Scientist: The target is the ATPase component of a bacterial hydroxymethylpyrimidine ABC transporter, possibly just one domain of it: MLAQDEILATFQLTAVRDKYPHELSGGMRQRVALLRTYLFGHKLFLLDEAFSALDEMTKMELHAWYLEIHKQLQLTTLIITHSIEEALSLSDRIYILKNRPGQIVSEIKLDWSEDEDKEVQKIAYKRQILAELGLDK

The starting design is a 91-residue minibinder: MSELQKKLVDKAADEVLKEFLEDNPEEAGIDKEKEREEIFGRIAEFIDILRKKGDEPVLLAVANSNYDLASGIGRAAVEIIRELEEAAKNQ

This is the structural model for those sequences.
């Protein structure tokens, strides 16, 4: 288990250690909430539309931050989102839920090739996801 | 699945269905027993997926047509896994 100072550094919260809750940005409050989950002893995280209320710049910063702590702490994360872009940015494997009660209709393992432009690959995966959801043309 | 896991999933399926019907009163006419059984199966399925070690550190469910059920199913799976881990520590 990490020492308190090491845990704050790992979550990139050292700079806000002495701040009151109202002094924290929305992005920093999200980081504190995830730190509290980790300190409770759980390595299984649920992100249920966790970033949807944030502006795009803050959301991008939180995505990069979460990917870093997730790797460092070897967390397992379930993300529930309706955002295809978020799914492609954050996950290694996508389960597409459709119909009631959210049946898994497709499983997509993201396997990024170094030989092809990542943005081209994102477009291909996005089209695949839209097709599975019945939202393509 | 263990007897404890089965009991927890059973209880969670009831709770997920109840919350769904409260949020969607127009669905009062569905086959509740069939829907409950399917919710039970989905919770169990996600528990199996999430307990897979080490090679799938980030998973995502993308839901289009019934997001409230996806959230309930996901929360139940995570909470049950956490509870099973806590029970194991008491050994």

Where do they meet?

Colleague: The binder's second and third helices cover target strand residues including Leu44, Leu46, Leu78, Tyr95, Leu97 and Ile104, with a short binder strand alongside. Target loops supply Asp48, Arg100 and Pro101. Every structure and outcome here is computed, with no experimental confirmation. Each candidate is compared with the reference, the best design so far.

Scientist: Would Leu59 to Gly, in the binder's strand, hurt its grip?

Colleague: Yes, predicted binding is much weaker. Leucine only grazes target Thr77, Ile79, Ser91 and Arg93, while glycine forms a backbone hydrogen bond with Arg93. The contacts don't explain the loss, though glycine's flexibility may be costly in this version of the strand.

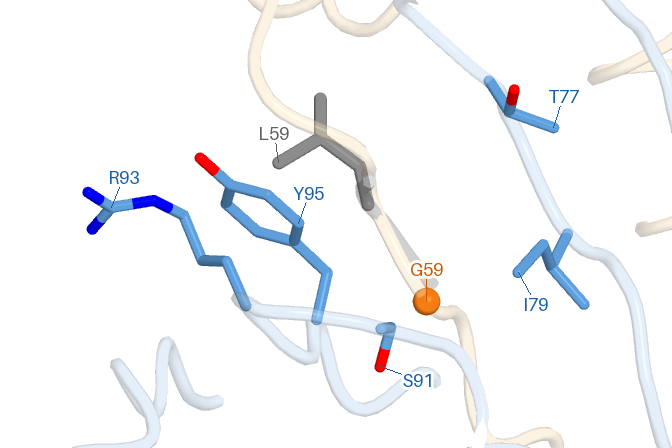
Leu59 to Gly near target Ile79 and Arg93, with the old side chain gray, the new orange and target residues blue. In every panel, a dashed line is a polar contact in that particular model; only those that persist from model to model count as bonds in the text.

Scientist: Do Glu45 to Leu in the second helix and Ala63 to Pro in a loop weaken or strengthen binding?

Colleague: They weaken it, in the prediction. The binder docks differently: position 45 trades target Ile104 for Leu46, and position 63 goes from brushing target Thr81 and Leu97 to packing against Tyr66, His70, Thr77 and Ile79. Proline restricts the backbone, but either substitution could be responsible.

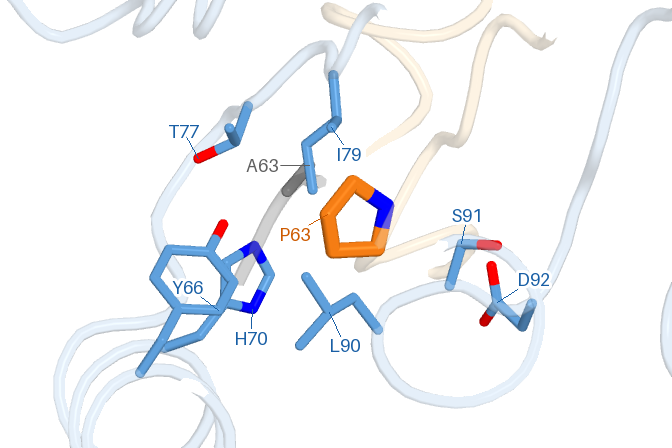
Ala63 to Pro near target Tyr66, His70 and Ile79, with the old binder overlaid on the new pose.

Scientist: Would you keep or drop Ser65 to Trp with Tyr67 to Ile, both in the third helix?

Colleague: Drop them; predicted binding suffers. Tyr67 hydrogen-bonds to target Asp48 and the Ile80 backbone, and packs against Glu49, Ile80 and Thr81. Isoleucine has neither its ring nor its hydroxyl. In a different pose it meets target Asp92 and Arg93, while position 65 moves from near target Lys98 and Asn99 onto Gln74.

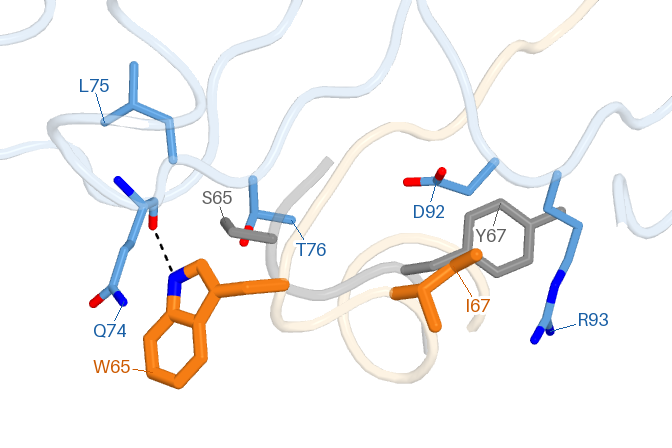
Tyr67 to Ile and Ser65 to Trp near target Gln74, Asp92 and Arg93, with the old binder overlaid.

Scientist: Quick check on Ser65 to Val with Arg82 to Lys, in that same helix: gain, loss or wash?

Colleague: A predicted loss. Arg82 rests against target His42 and hydrogen-bonds to the Leu44 backbone. Lysine keeps the charge but has less reach and fewer hydrogen-bond donors, which may matter. The pose changes, leaving lysine just skimming target Pro101 and Gln103, and valine skimming Thr76.

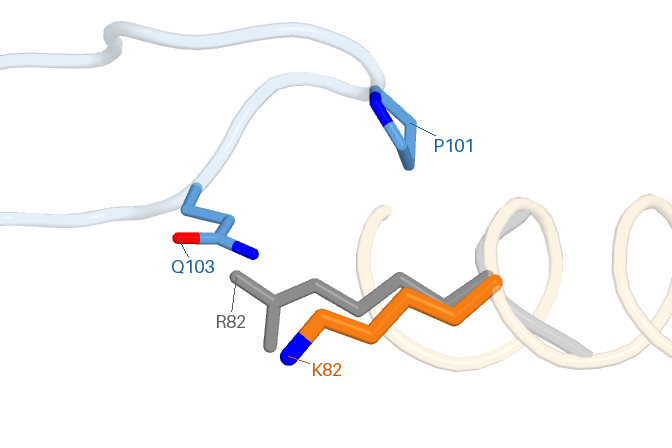
Arg82 to Lys near target Pro101 and Gln103, with the old binder overlaid.

Scientist: Would Leu50 to Tyr in the second helix, with Tyr67 to Phe, hurt the grip?

Colleague: Yes, severely, and the prediction gives no reliable placement. In the reference, Leu50 sits against target Leu78, where tyrosine may be too bulky. Phenylalanine lacks the hydroxyl that lets Tyr67 make its hydrogen bonds. The two effects can't be separated.

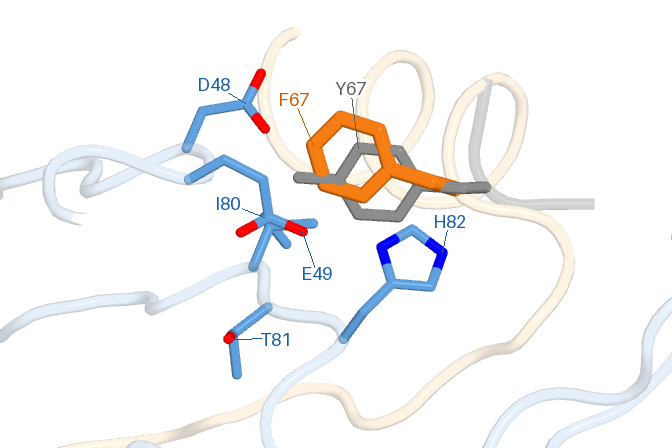
Tyr67 to Phe near target Asp48, Glu49 and Ile80.

Scientist: Do Phe46 to Ile in the second helix and Ala70 to Glu in the third weaken or strengthen binding?

Colleague: They are predicted to weaken it. The binder relocates, so position 46 leaves target Leu97 and Ile104 for Leu46 and Leu78. Ala70 lies close to target Ile80 and Leu97, whereas glutamate ends up against Leu44 and Thr76. Losing the ring or bringing charge to a hydrophobic patch could each disfavor the original pose.

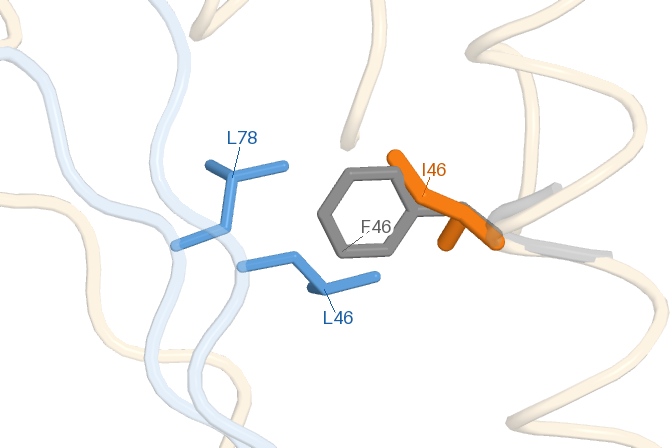
Phe46 to Ile near target Leu46 and Leu78, with the old binder overlaid.

Scientist: Keep or drop Glu27 to Gln, in a loop, with Glu45 to Thr?

Colleague: Drop them; predicted binding falls sharply. Glu27 forms a salt bridge with target Arg100, and Glu45 packs against Ile104. Neither replacement holds a consistent contact. As the pose shifts, binder Glu35 also loses target Arg100 and binder Ile39 loses Pro101, suggesting that the hold on this whole loop loosens.

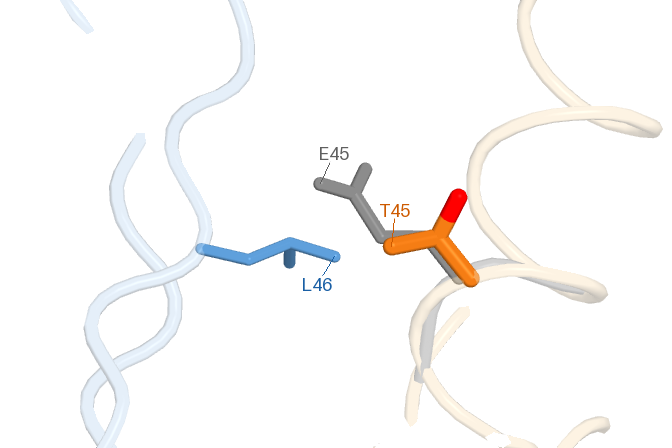
Glu45 to Thr near target Leu46, with the old binder overlaid.

Scientist: Leu50 to Glu, with Arg75 to Gln in the third helix: gain, loss or wash?

Colleague: A large predicted loss, with no dependable docking. Glutamate would put a charge against hydrophobic target Leu78. Arg75 packs against target Leu46 and forms a salt bridge with Asp48, which neutral glutamine cannot do. The pair doesn't show which matters more.

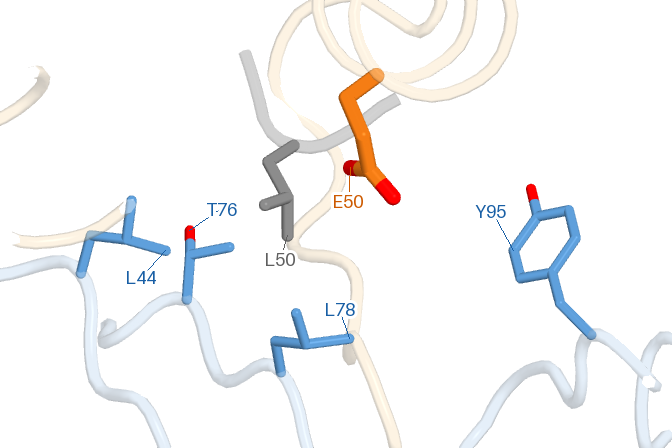
Leu50 to Glu near target Leu44, Leu78 and Tyr95, placed on the reference pose.

Scientist: Would Ile30 to Gln in a loop, with Ala61 to Met in the strand, hurt the grip?

Colleague: Yes, binding is expected to weaken. Position 30 loses its faint contact with target Arg100. Ala61 only brushes target Ile79 and Tyr95, while methionine bonds to the Ile79 backbone and packs against Thr81, Ala87, Leu90 and their neighbors. That happens in another pose, so richer local packing need not mean a better interface.

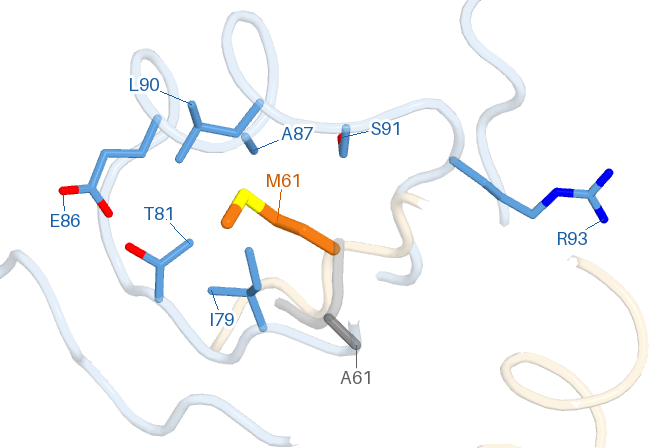
Ala61 to Met near target Ile79, Ala87 and Leu90, with the old binder overlaid.

Scientist: Do Leu60 to Asp in the strand and Asn66 to Met in the third helix weaken or strengthen binding?

Colleague: They weaken it greatly in the prediction, which finds no convincing pose. Leu60 lightly contacts target Ile79, Ser91, Arg93 and Tyr95, and Asn66 lies near Asn99 and Arg100. Aspartate generally suits strands poorly and is costly to bury, but methionine may contribute too.

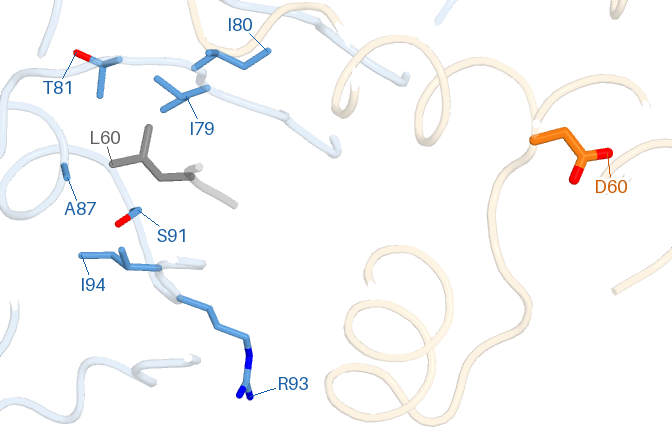
Leu60 to Asp near target Ile79, Ser91 and Arg93, placed on the reference pose.

Scientist: Keep or drop Glu45 to Asp alone?

Colleague: Drop it; predicted binding declines. The pose changes, and packing against target Ile104 gives way to a glancing contact with Leu46. The charge is unchanged, so glutamate's extra length or greater helix preference probably matters.

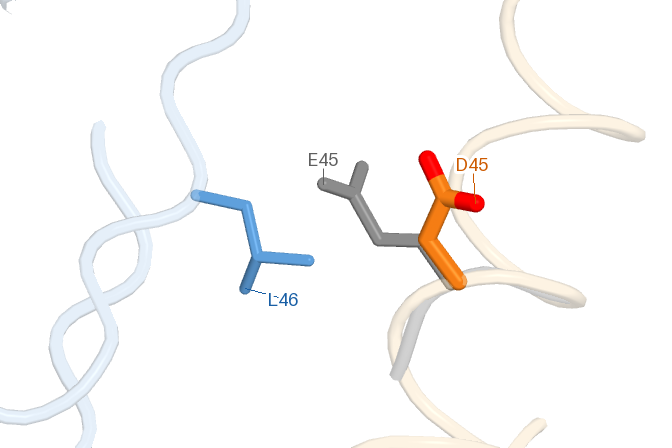
Glu45 to Asp near target Leu46, with the old binder overlaid.

Scientist: Ala61 to Ile with Arg82 to Met: gain, loss or wash?

Colleague: A heavy predicted loss, with no trustworthy placement. Methionine cannot reproduce arginine's side-chain hydrogen bond to the target Leu44 backbone, and isoleucine adds bulk near target Ile79 and Tyr95. Either might be at fault.

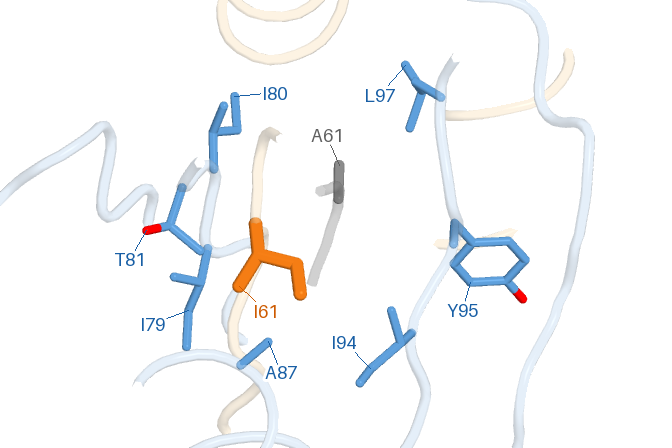
Ala61 to Ile near target Ile79, Tyr95 and Leu97, placed on the reference pose.

Scientist: Would Leu60 to Ala with Ala61 to Ile hurt the grip?

Colleague: No, predicted binding improves, and this becomes the reference. Light contacts give way to strand pairing. Ala60 makes backbone hydrogen bonds with target Arg93 and Tyr95 and packs against Ala87. Ile61 bonds to the target Ile79 and Thr81 backbones and packs against Leu78 and Leu97. Binder Glu35 loses its salt bridge to target Arg100. A small residue beside a strand-favoring one may let the strand settle in, though neither earns the credit alone.

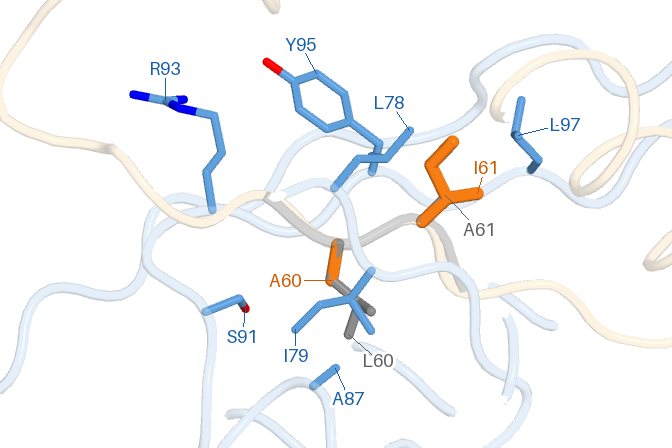
Leu60 to Ala and Ala61 to Ile near target Ile79, Ala87, Tyr95 and Leu97.

Scientist: Do Lys53 to His in a loop and Pro57 to Ile in the strand weaken or strengthen binding?

Colleague: They strengthen it in the prediction, so both join the reference. Lys53 has no stable partner, whereas histidine packs against and hydrogen-bonds to target Arg93. Pro57 has a backbone bond to target Thr77. Isoleucine instead pairs with Asp92 and Arg93 and nestles among Tyr66, His70, Thr77, Ile79, Leu90 and Ser91. It supplies the backbone NH that proline lacks, plausibly helping the pairing. Binder Glu35 regains its salt bridge, while Tyr67 loses its bond to target Ile80.

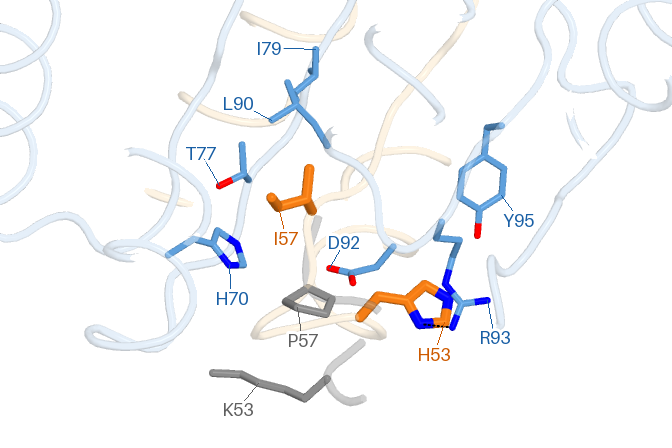
Pro57 to Ile and Lys53 to His near target His70, Ile79, Leu90 and Arg93, with the old binder overlaid.

Scientist: Keep or drop Ala70 to Arg with Ile81 to Met, both in the third helix?

Colleague: Drop them; predicted binding is far weaker. Methionine retains isoleucine's contact with target Leu44. Arginine presses on target Leu97, which alanine only skims. Binder Glu56 loses its backbone bond to target Thr77, and binder Ile61 loses Ile84 and Ile96. A large charged residue may disturb the strand, but this pair doesn't isolate that.

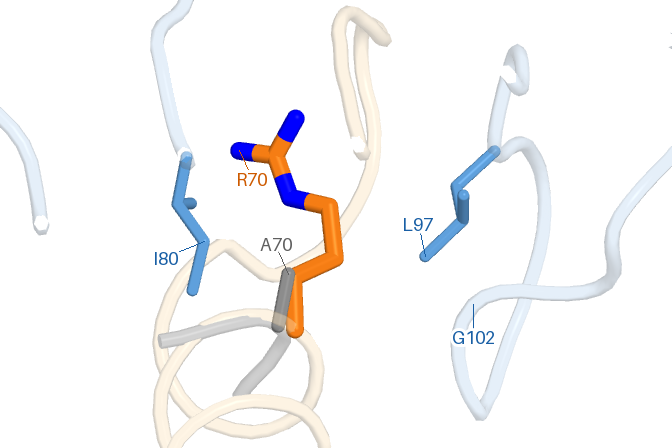
Ala70 to Arg near target Ile80, Leu97 and Gly102.

Scientist: Leu59 to Gly on the current reference: gain, loss or wash?

Colleague: A predicted gain, making it the new reference. Leu59 by now packs against target Ile79, Thr81, Ala87 and Ser91. Glycine gives that up but keeps the backbone bonds to Arg93 and Tyr95. Binder Ile61 trades target His82 and Ile96 for Ala87 and Ile94, and binder Tyr67 recovers its bond to Ile80. The same substitution is very costly in the starting design, so removing the side chain seems to relieve crowding only once the strand is paired this way.

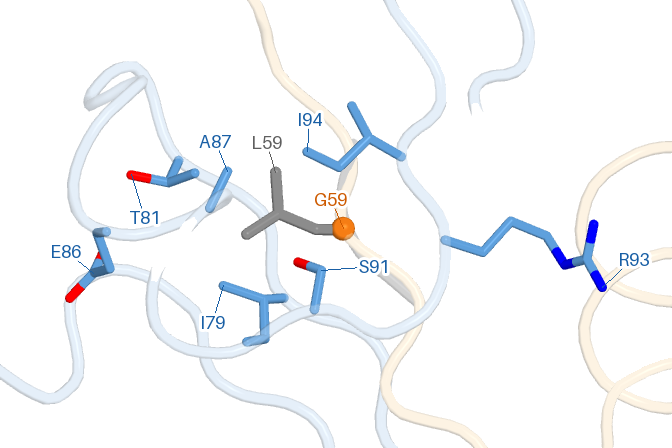
Leu59 to Gly near target Ile79, Thr81, Ala87 and Ser91.

Scientist: Would Arg75 to Asn hurt the grip?

Colleague: No, predicted binding holds about steady, and the reference stays. Asparagine still packs against target Leu46 and replaces the salt bridge to Asp48 with a hydrogen bond. A neutral donor seems sufficient here.

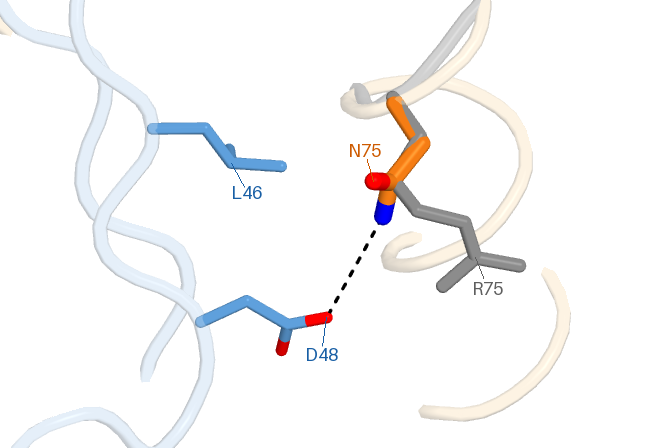
Arg75 to Asn near target Leu46 and Asp48.

Scientist: Do Ile30 to Tyr and Ile81 to Val weaken or strengthen binding?

Colleague: Neither; the prediction is about level, so they aren't carried forward. Tyrosine packs against target Arg100, which Ile30 hardly reaches, and valine keeps the contact with target Leu44. Elsewhere, binder Phe20 gains target Arg100 while binder Val62 loses Leu97, and such trades may cancel.

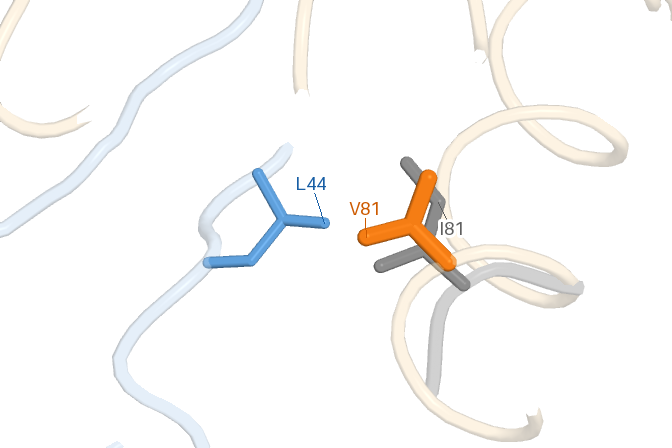
Ile81 to Val near target Leu44.

Scientist: Which design comes out best overall?

Colleague: The one carrying Lys53 to His, Pro57 to Ile, Leu59 to Gly, Leu60 to Ala and Ala61 to Ile. It is predicted to bind far better than the start, with a confidently modelled interface.

Its sequence is: MSELQKKLVDKAADEVLKEFLEDNPEEAGIDKEKEREEIFGRIAEFIDILRKHGDEIVGAIVANSNYDLASGIGRAAVEIIRELEEAAKNQ

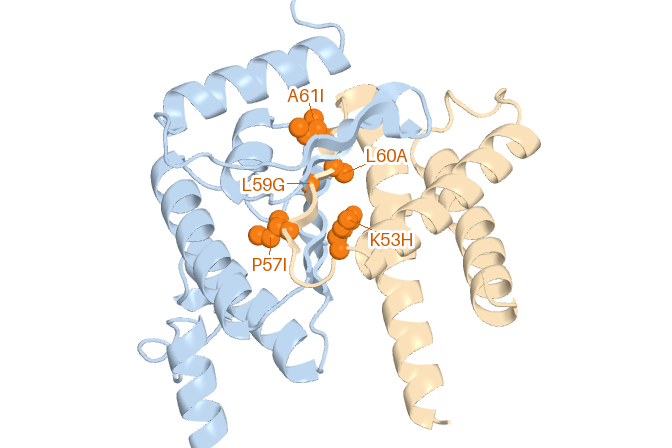
The final complex, with the target pale blue, the binder pale orange and the changed side chains as orange spheres.

Scientist: So what does this target want from a binder?

Colleague: The predictions favor a binder strand, residues 56 to 62, paired on one side with target Thr77, Ile79 and Thr81 and on the other with Arg93, Tyr95 and Leu97. Branched hydrophobic residues suit 57 and 61, with alanine at 60 and, in that setting, glycine at 59. His53 adds a contact with target Arg93.

They also favor keeping the binder's helical contacts: hydrophobic Phe46 and Leu50 against target Leu78 and its neighbors, Glu45 against Ile104, Tyr67's hydroxyl at Asp48, and Arg82 at the Leu44 backbone. Binder Glu27 and Glu35 complement target Arg100. Position 75 accepts a neutral donor, and 81 appears to tolerate valine.

Avoid shortening Glu45 and, more tentatively because the evidence comes from pairs, placing charges at 50, 60 or 70. Above all, judge each strand substitution alongside its neighbors, because they can reverse its predicted effect.